Side-chain edits in a minibinder against HPr

The target was the bacterial phosphocarrier protein HPr.

Target sequence: MYKIAVEVKNKTGLHARPAALFVQTASKFKSEIFIEKEGKKVNAKSIMGVMSLAVSQGTKIEISASGEDEKEAVEALVALIDSKFGEE

Starting binder sequence: DSPMVNALKTLLEAMRLVGSREFELLSRFLREVERRGLSGEDAKRAFIEFLMNDIGMSESSAIAVAEFMLEAENQ

A model of the two together, with the target as the first chain:
């Protein structure tokens, strides 16, 4: 298992469009991937699950993965978050 | 369109992009909302029921999704 904590800094957080990019990226990997906010842990490959966390700007979350590509999966998702989902 | 209808259209596009298995369910729901002319609280309540009954979410999770969608659409 590999886990990193990260802060979401884009203005809209994980609303529908950034959430779609997050889920698309997570779905490229074979590992089980989870996103966690304040003790609530959901499948990172489920757009409805991700939306239910209501992750807004400034929210601290944890991304974890378990599997063959667990490191690559978490690092890709953290990079996506740090790039603000390709937004400015 | 109302803020809720706009939020639903945005979510539908997001589901399309990720190839979500729920895309067809949401597509049919949105068409029904538009056919019935639902807006405001009526559309929000109908969406919460859709999330519970058709998607299988708990009531608290369905409310959280609906309210988050409206917040993001209004920012």
């Amino acid at each position: 298992m590999y886990k990193i904590a990260v802060e979401v800094k884009n203005k809209t957080g994980l609303h529908a469009r950034p959430a779609a990019l997050f889920v698309q990226t997570a779905s490229k990997f074979k590992s089980e991937i989870f996103i966690e906010k304040e003790g609530k842990k959901v499948n990172a490959k489920s757009i409805m699950g991700v939306m239910s966390l209501a992750v807004s700007q400034g929210t601290k979350i944890e991304i974890s993965a378990s599997g063959e590509d667990e490191k690559e999966a978490v690092e890709a998702l953290v990079a996506l978050i740090d790039s603000k989902f390709g937004e400015e | 369109d109302s803020p809720m209808v706009n939020a639903l259209k945005t979510l539908l596009e997001a589901m399309r992009l990720v190839g979500s298995r729920e895309f067809e369910l949401l597509s049919r729901f949105l068409r029904e909302v538009e056919r019935r002319g639902l807006s405001g609280e009526d559309a929000k309540r109908a969406f919460i029921e859709f999330l519970m009954n058709d998607i299988g979410m708990s009531e608290s999770s369905a409310i959280a999704v609906a309210e988050f969608m409206l917040e993001a659409e209004n920012q």

All structures and outcomes here were predicted by computation, and none was measured in an experiment.

1. Ser20Gly changed the binder's loop between helices 1 and 2, where the serine only grazed target Ile47. The design ranked far higher than the start and became the parent. Gly20 made no lasting contact itself, but binder Leu11 now met target Met51, binder Met15 reached target Ile47, and binder Glu22 hydrogen-bonded to target Ser46. Glycine's backbone freedom probably let the flanking helices settle against HPr.

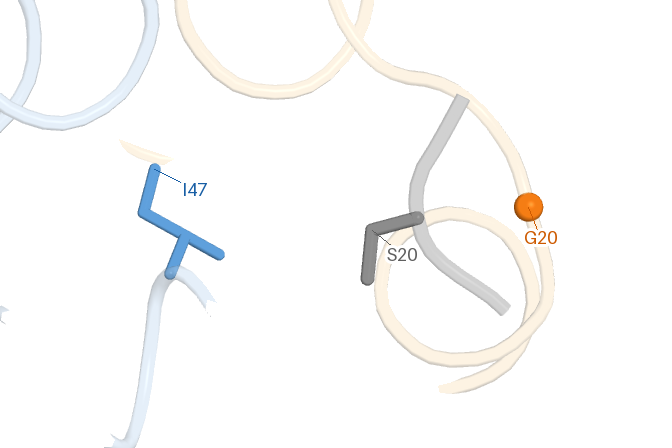
Ser20Gly beside target Ile47, with the old side chain in gray, the new one in orange and the target in blue. Only one of the repeated predictions is pictured each time, with dashes for its possible hydrogen bonds; the text follows the consensus of the predictions, so the two can differ.

2. Leu12His and Leu17Tyr were both in helix 1, where Leu12 had no persistent contact and the backbone of Leu17 hydrogen-bonded to target Gln24. The pair was predicted to be helpful and was carried forward. His12 stayed off the target, Tyr17 kept the backbone bond, and binder Val18 lost its packing against target Gln24. These contacts did not explain the gain.

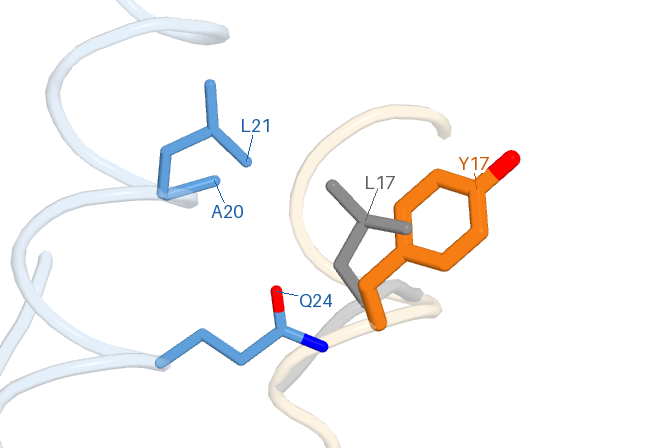
Leu17Tyr with target Ala20, Leu21 and Gln24.

3. Leu11Ala shortened a helix 1 side chain that lay against target Ala16 and Met48. It ranked lower than the parent and was dropped. The alanine only brushed Ala16, and new packing elsewhere against target Met48 and Ser52 did not compensate. Leucine's length was probably needed to cover this nonpolar patch.

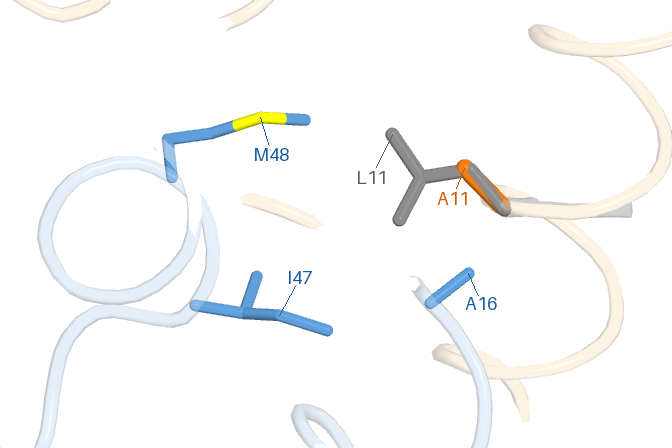
Leu11Ala with target Ala16, Ile47 and Met48.

4. Glu22Ile, Met57Arg and Phe68Tyr came together. Glu22, in helix 2, had hydrogen-bonded to target Ser46 and the Ile47 backbone while resting against Ser46 and Met48. The binder's loop residue Met57 also touched Met48, and Phe68, in helix 4, sat among target Leu14, His15, Met51, Ala54 and Val55. The combination was predicted to be very harmful. Tyr68 kept the ring's packing and added hydrogen bonds to the target backbone, and Arg57 still reached Met48. Ile22, however, made no hydrogen bonds, and binder Leu11, Met15 and Ile55 came off Met48. Those losses plausibly outweighed anything the tyrosine offered.

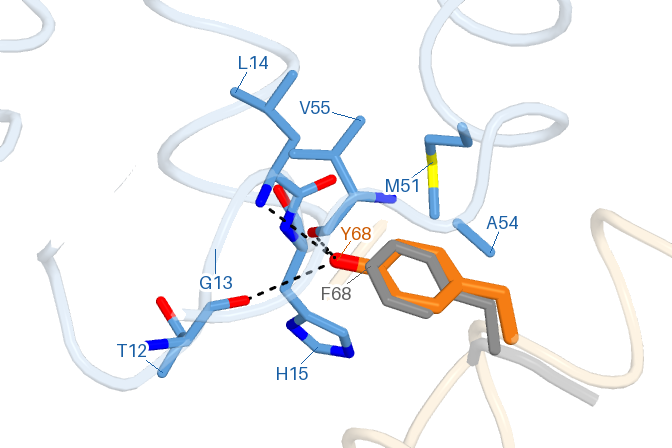
Phe68Tyr with target Thr12, Leu14, His15, Met51, Ala54 and Val55.

5. Glu22Tyr, on its own, replaced the glutamate bonded to target Ser46 and the Ile47 backbone. This design ranked far lower. The tyrosine leaned on target Met48 but made neither bond, and binder Ser61 lost its hydrogen bond to target Lys40. A carboxylate can accept hydrogen bonds from a hydroxyl and a backbone amide at once, an arrangement the bulky phenol apparently could not reproduce.

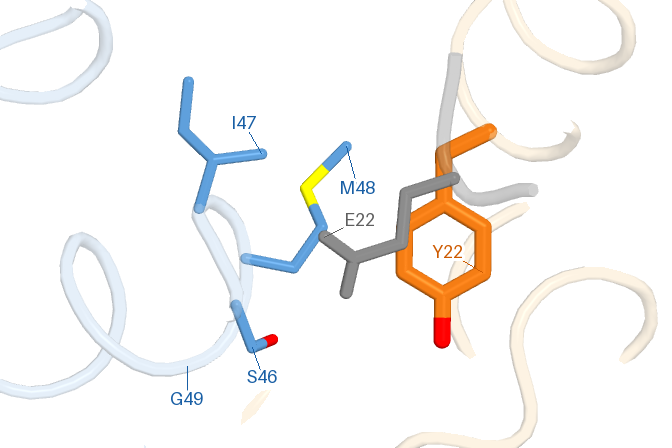
Glu22Tyr with target Ser46, Ile47, Met48 and Gly49.

6. Tyr17Glu, Glu22His and Phe68Tyr altered, respectively, the residue whose backbone bonded to target Gln24, the partner of target Ser46, and the ring beside target His15 and Met51. The result fell far below the parent in rank. Glu17 added a hydrogen bond to Gln24 and Tyr68 again bonded to the target backbone, while His22 merely skimmed target Met48. Extra polar contacts elsewhere seemed unable to replace those of Glu22.

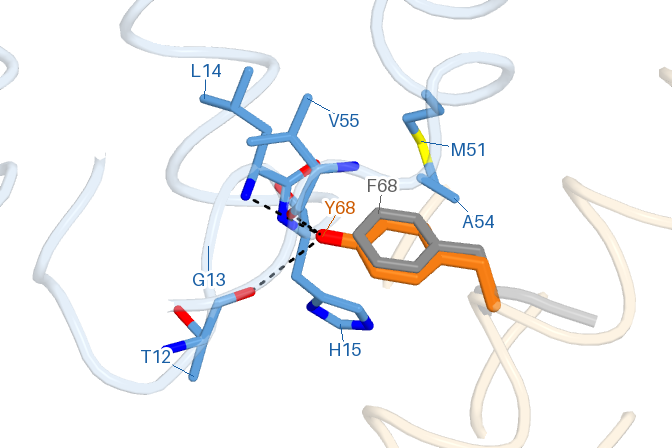
Phe68Tyr near target Thr12, Gly13, Leu14, His15 and Val55.

7. Glu22Asp and Phe68Val shrank both the acid at target Ser46 and the ring in the pocket around target Met51. Together they were predicted to be strongly harmful. Asp22 touched target Met48 without making the hydrogen bonds, and Val68 retained only target Ala54. Aspartate kept the charge but was probably too short, although either edit could have caused the drop.

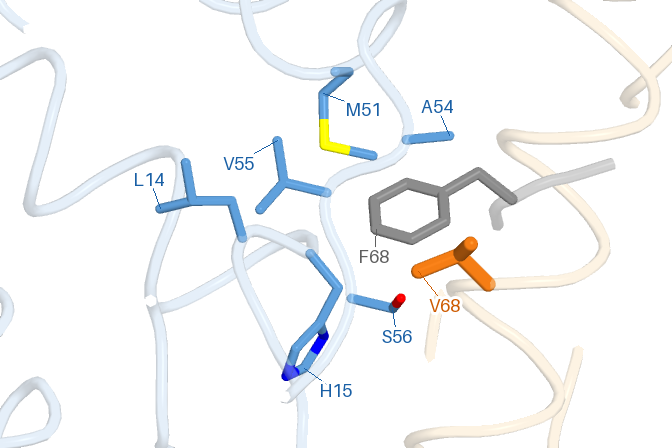
Phe68Val with target Leu14, His15, Met51, Ala54 and Val55.

8. Phe68Leu and Glu71Ala, both in helix 4, replaced the pocket-filling ring and a glutamate in slight contact with target His15. The design ranked much lower than the parent. Leu68 reached only target His15 and Ala54, Ala71 made no stable contact, and binder Glu22 lost its bond to the backbone of target Ile47. An underfilled pocket was a likely cause, though the edits were not separated here.

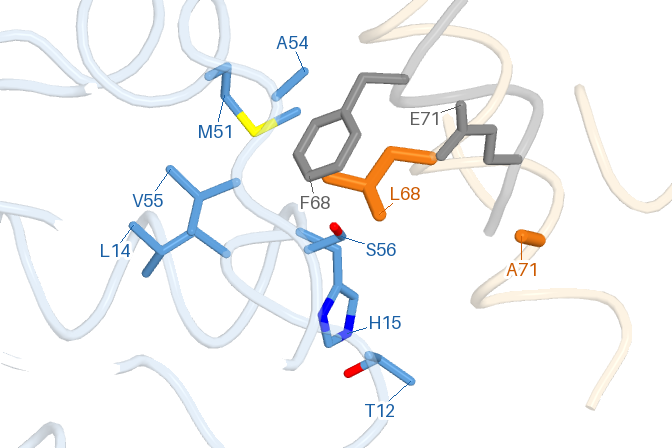
Phe68Leu and Glu71Ala with target Leu14, His15, Met51, Ala54 and Val55.

9. Val18Lys, Phe50Asp and Met57Val were made at once. Val18 in helix 1 had rested on target Ala20, Phe50 in helix 3 had grazed target Met48, and Met57 had packed against that same methionine. The set was predicted to be very harmful. Lys18 shifted to target Val23 and hydrogen-bonded to target Ser27, while Asp50 and Val57 had no steady partner on HPr. Putting charges in place of nonpolar side chains may have disturbed both the interface and the binder's own packing.

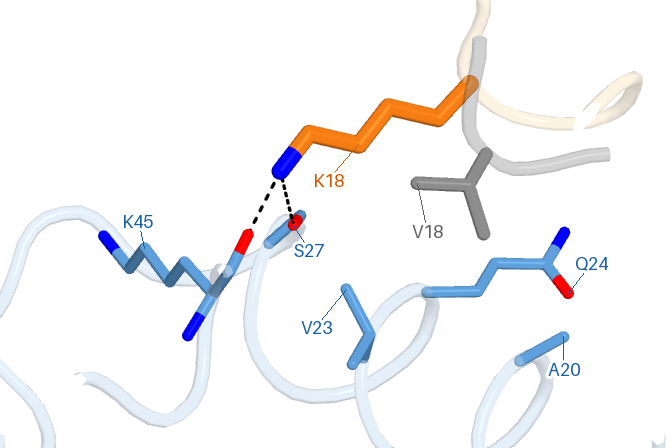
Val18Lys with target Ala20, Val23, Gln24 and Ser27.

10. Met15Arg and Ser61Glu changed a helix 1 methionine lying on target Ile47 and Met48, and a helix 4 serine hydrogen-bonded to target Lys40. The pair ranked far lower. Glu61 formed a salt bridge with Lys40, but Arg15 left the interface, and neighboring helix 1 residues lost their hold on target Ala16 and Gln24. The charged arginine probably suited the hydrophobic patch too poorly for a salt bridge to make up the difference.

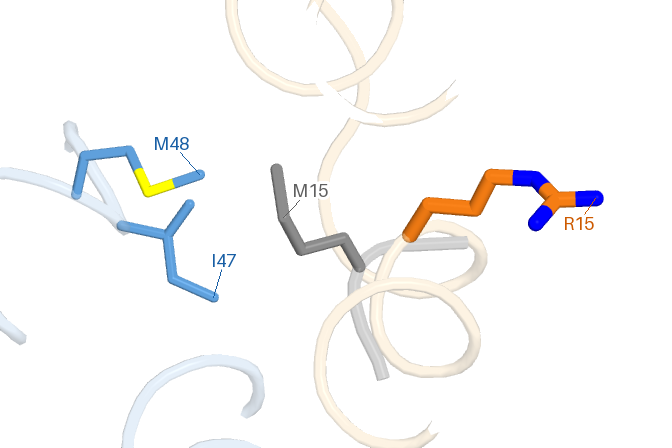
Met15Arg with target Ile47 and Met48.

11. Thr10Asp replaced a helix 1 residue at the edge of target Ala16, and Val65Pro a helix 4 residue seated on target Met51 and Ser52. These edits were predicted to be severely harmful. Pro65 kept the valine's partners, Asp10 made no regular contact, and binder Tyr17 lost its backbone bond to target Gln24. The contacts changed little for so large a drop; strain from a proline within the helix was one possible explanation.

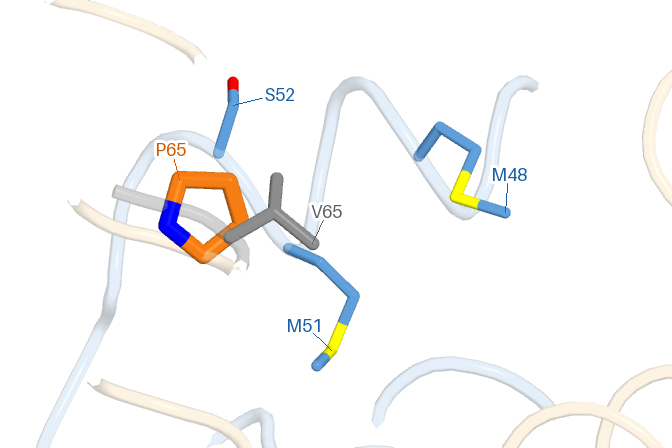
Val65Pro with target Met48, Met51 and Ser52.

12. Met57Leu exchanged the loop methionine that packed against target Met48 for a branched side chain. The design ranked higher and became the parent. Leu57 touched Met48 only lightly, while binder Ala64 gained contact with target Ser52. Leucine may have helped seat the nearby helix 4, but the Ala64 contact had also appeared in lower-ranked designs and was not a full explanation.

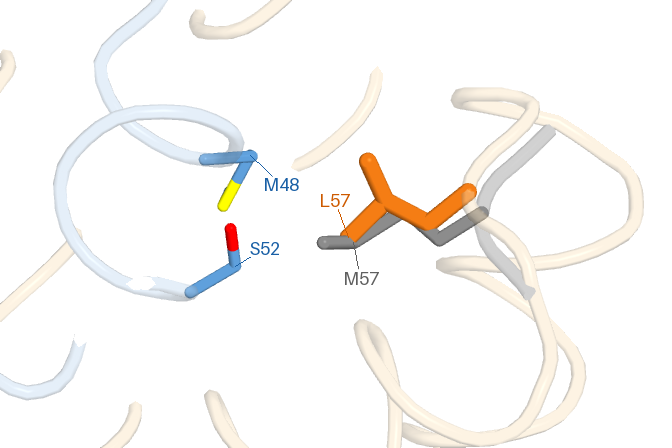
Met57Leu with target Met48 and Ser52.

13. Phe68Leu was now made alone, removing the ring that contacted target Leu14, His15, Met51, Ala54 and Val55. Against the new parent it ranked far lower. Leucine again held only His15 and Ala54, and the backbone hydrogen bond to His15 was gone. With the edit isolated, the likely reading was that hydrophobicity alone was insufficient, and that this pocket needed the breadth of an aromatic ring.

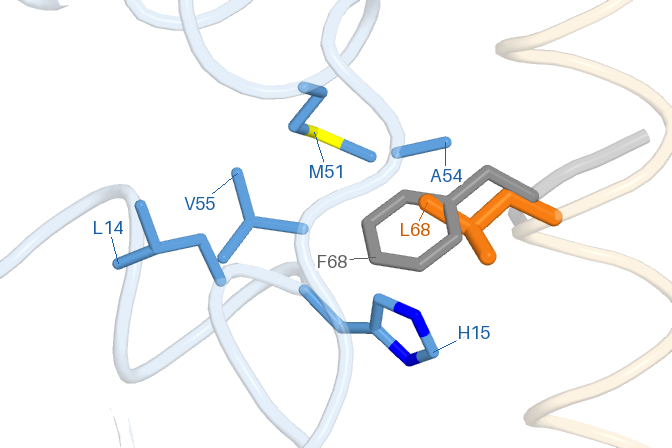
Phe68Leu with target Leu14, His15, Met51, Ala54 and Val55.

14. Val18Ser, Phe68Gln and Met69Ser put polar groups where the binder had packed against target Ala20, the pocket beside target His15, and target Met51, respectively. The prediction was that they were very harmful. Ser18 lay against target Gln24, Gln68 kept only His15, and Ser69 scarcely reached Met51. The loss of nonpolar coverage was the probable reason, in line with the result of removing the ring alone.

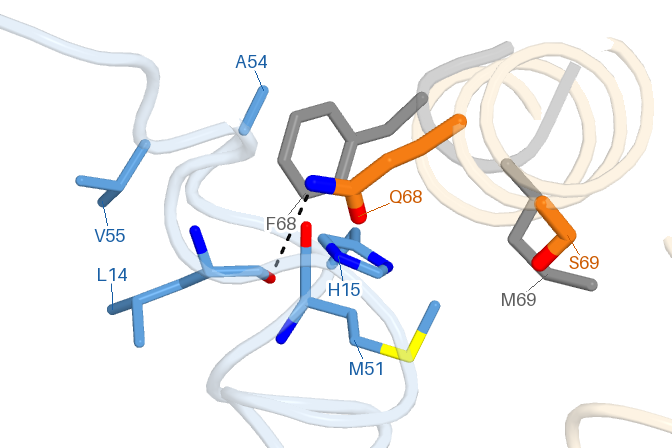
Phe68Gln and Met69Ser with target Leu14, His15, Met51, Ala54 and Val55.

15. Tyr17Leu restored the starting residue at a position that bonded to target Gln24 through its backbone. The edit was predicted to be harmless, ranking about level, and the parent was retained. Leu17 kept the bond and added packing against target Leu21. A backbone contact would be expected to tolerate either side chain, and the tie suggested that Leu12His had mattered more in design 2, though it was never tried alone.

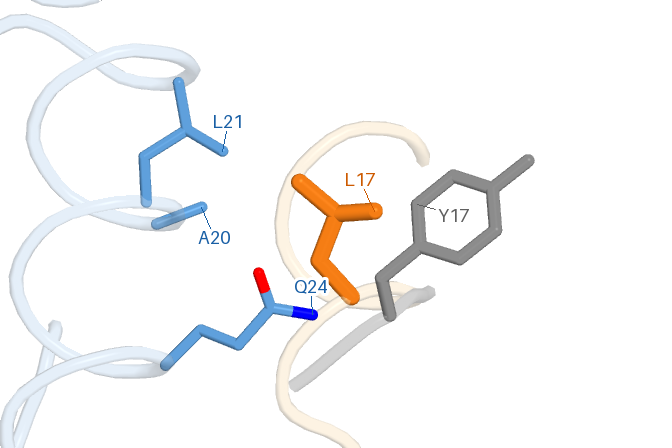
Tyr17Leu with target Ala20, Leu21 and Gln24.

16. Glu22Arg reversed the charge facing target Ser46 and Ile47, while Leu51Met and Ile55Thr changed helix 3 residues that pressed on target Met48. This design ranked much lower. The binder's new Met51 maintained that packing, but Thr55 hardly did, and Arg22 had no stable contact. A new salt bridge from binder Glu13 to target Arg17 did not offset the losses. Arginine donates hydrogen bonds, so it probably could not serve where glutamate had accepted them.

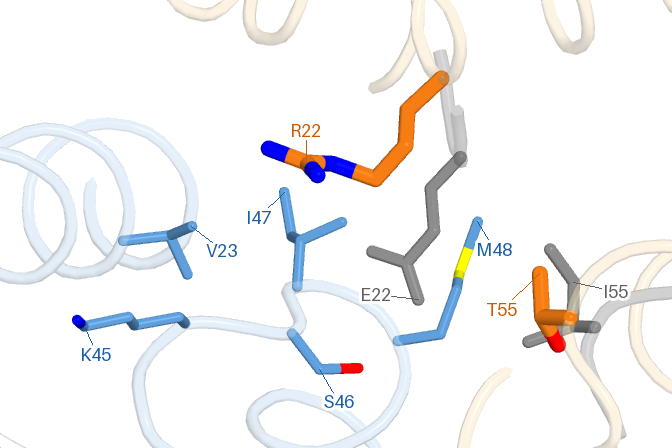
Glu22Arg and Ile55Thr with target Ser46, Ile47 and Met48.

17. Tyr17Leu, Leu57Phe and Phe68Ile changed the backbone partner of target Gln24, the loop residue grazing target Met48, and the ring in the pocket. Collectively they were predicted to be highly harmful. Leu17 kept its bond and Phe57 lay against target Met48 and Ser52, but Ile68 reached only target His15 and Ala54. Binder Leu11 also lost packing, and binder Glu22 lost its bond to target Ser46. Isoleucine seemed to leave the pocket underfilled, as leucine had.

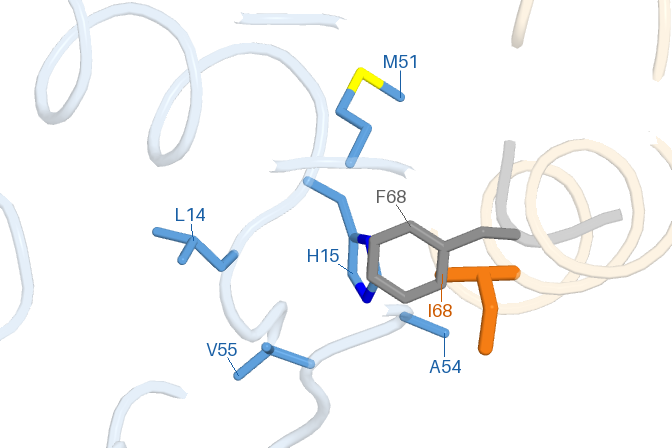
Phe68Ile with target Leu14, His15, Met51, Ala54 and Val55.

18. Tyr17Leu was combined with Leu26His and Met69Ile. Tyr17 had made the backbone bond to target Gln24, Leu26 in helix 2 had brushed target Met48, and Met69 in helix 4 had rested on target Met51. The design ranked higher, and all three edits were kept. Leu17 retained the bond and met target Ala20, binder His26 and Phe47 packed against Met48, and Ile69 only skimmed Met51. Binder Phe68 stayed in its pocket but lost its backbone bond to target His15. Fuller enclosure of Met48 may have helped, though no single edit could be credited.

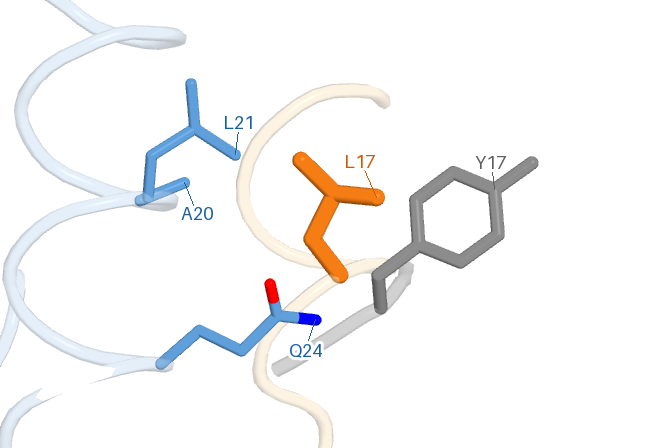
Tyr17Leu beside target Ala20, Leu21 and Gln24.

Design 18 was the best overall and ranked far higher than the start, with a confidently predicted interface. It carried Leu12His, Ser20Gly, Leu26His, Met57Leu and Met69Ile, with position 17 back at leucine.

Final binder sequence: DSPMVNALKTLHEAMRLVGGREFELHSRFLREVERRGLSGEDAKRAFIEFLMNDIGLSESSAIAVAEFILEAENQ

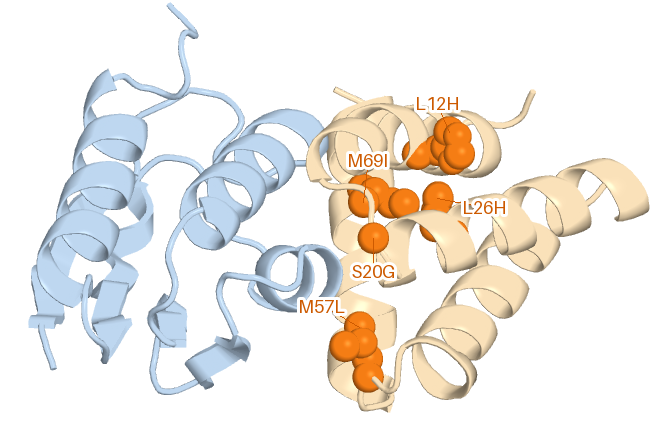
The final complex, with the target in pale blue, the binder in pale orange and the side chains that differ from the start as orange spheres.

Against HPr, the predictions favored a largely nonpolar interface with an aromatic anchor and a polar one. Binder Phe68 filled the pocket formed by target Leu14, His15, Met51, Ala54 and Val55, and every design with a nonaromatic residue there ranked far lower. Tyrosine remained unresolved, since it was only tried alongside the loss of Glu22. At binder position 22, only glutamate among the residues tried made the hydrogen bonds to target Ser46 and the Ile47 backbone.

Around these anchors, the predictions favored long hydrophobic side chains at binder positions 11 and 15, over target Met48 and Ile47. In the best design, binder residues 26, 47, 51 and 55 also surrounded Met48, binder Val18 covered target Ala20 and Val23, and binder Val65 covered target Met51 and Ser52. The binder's loops did best with glycine at 20 and leucine at 57, while position 17 accepted leucine or tyrosine. The predictions argued against shrinking Leu11 or Phe68 and against replacing Glu22. Less directly, from combined edits, they also disfavored charges on the nonpolar face and proline within helix 4.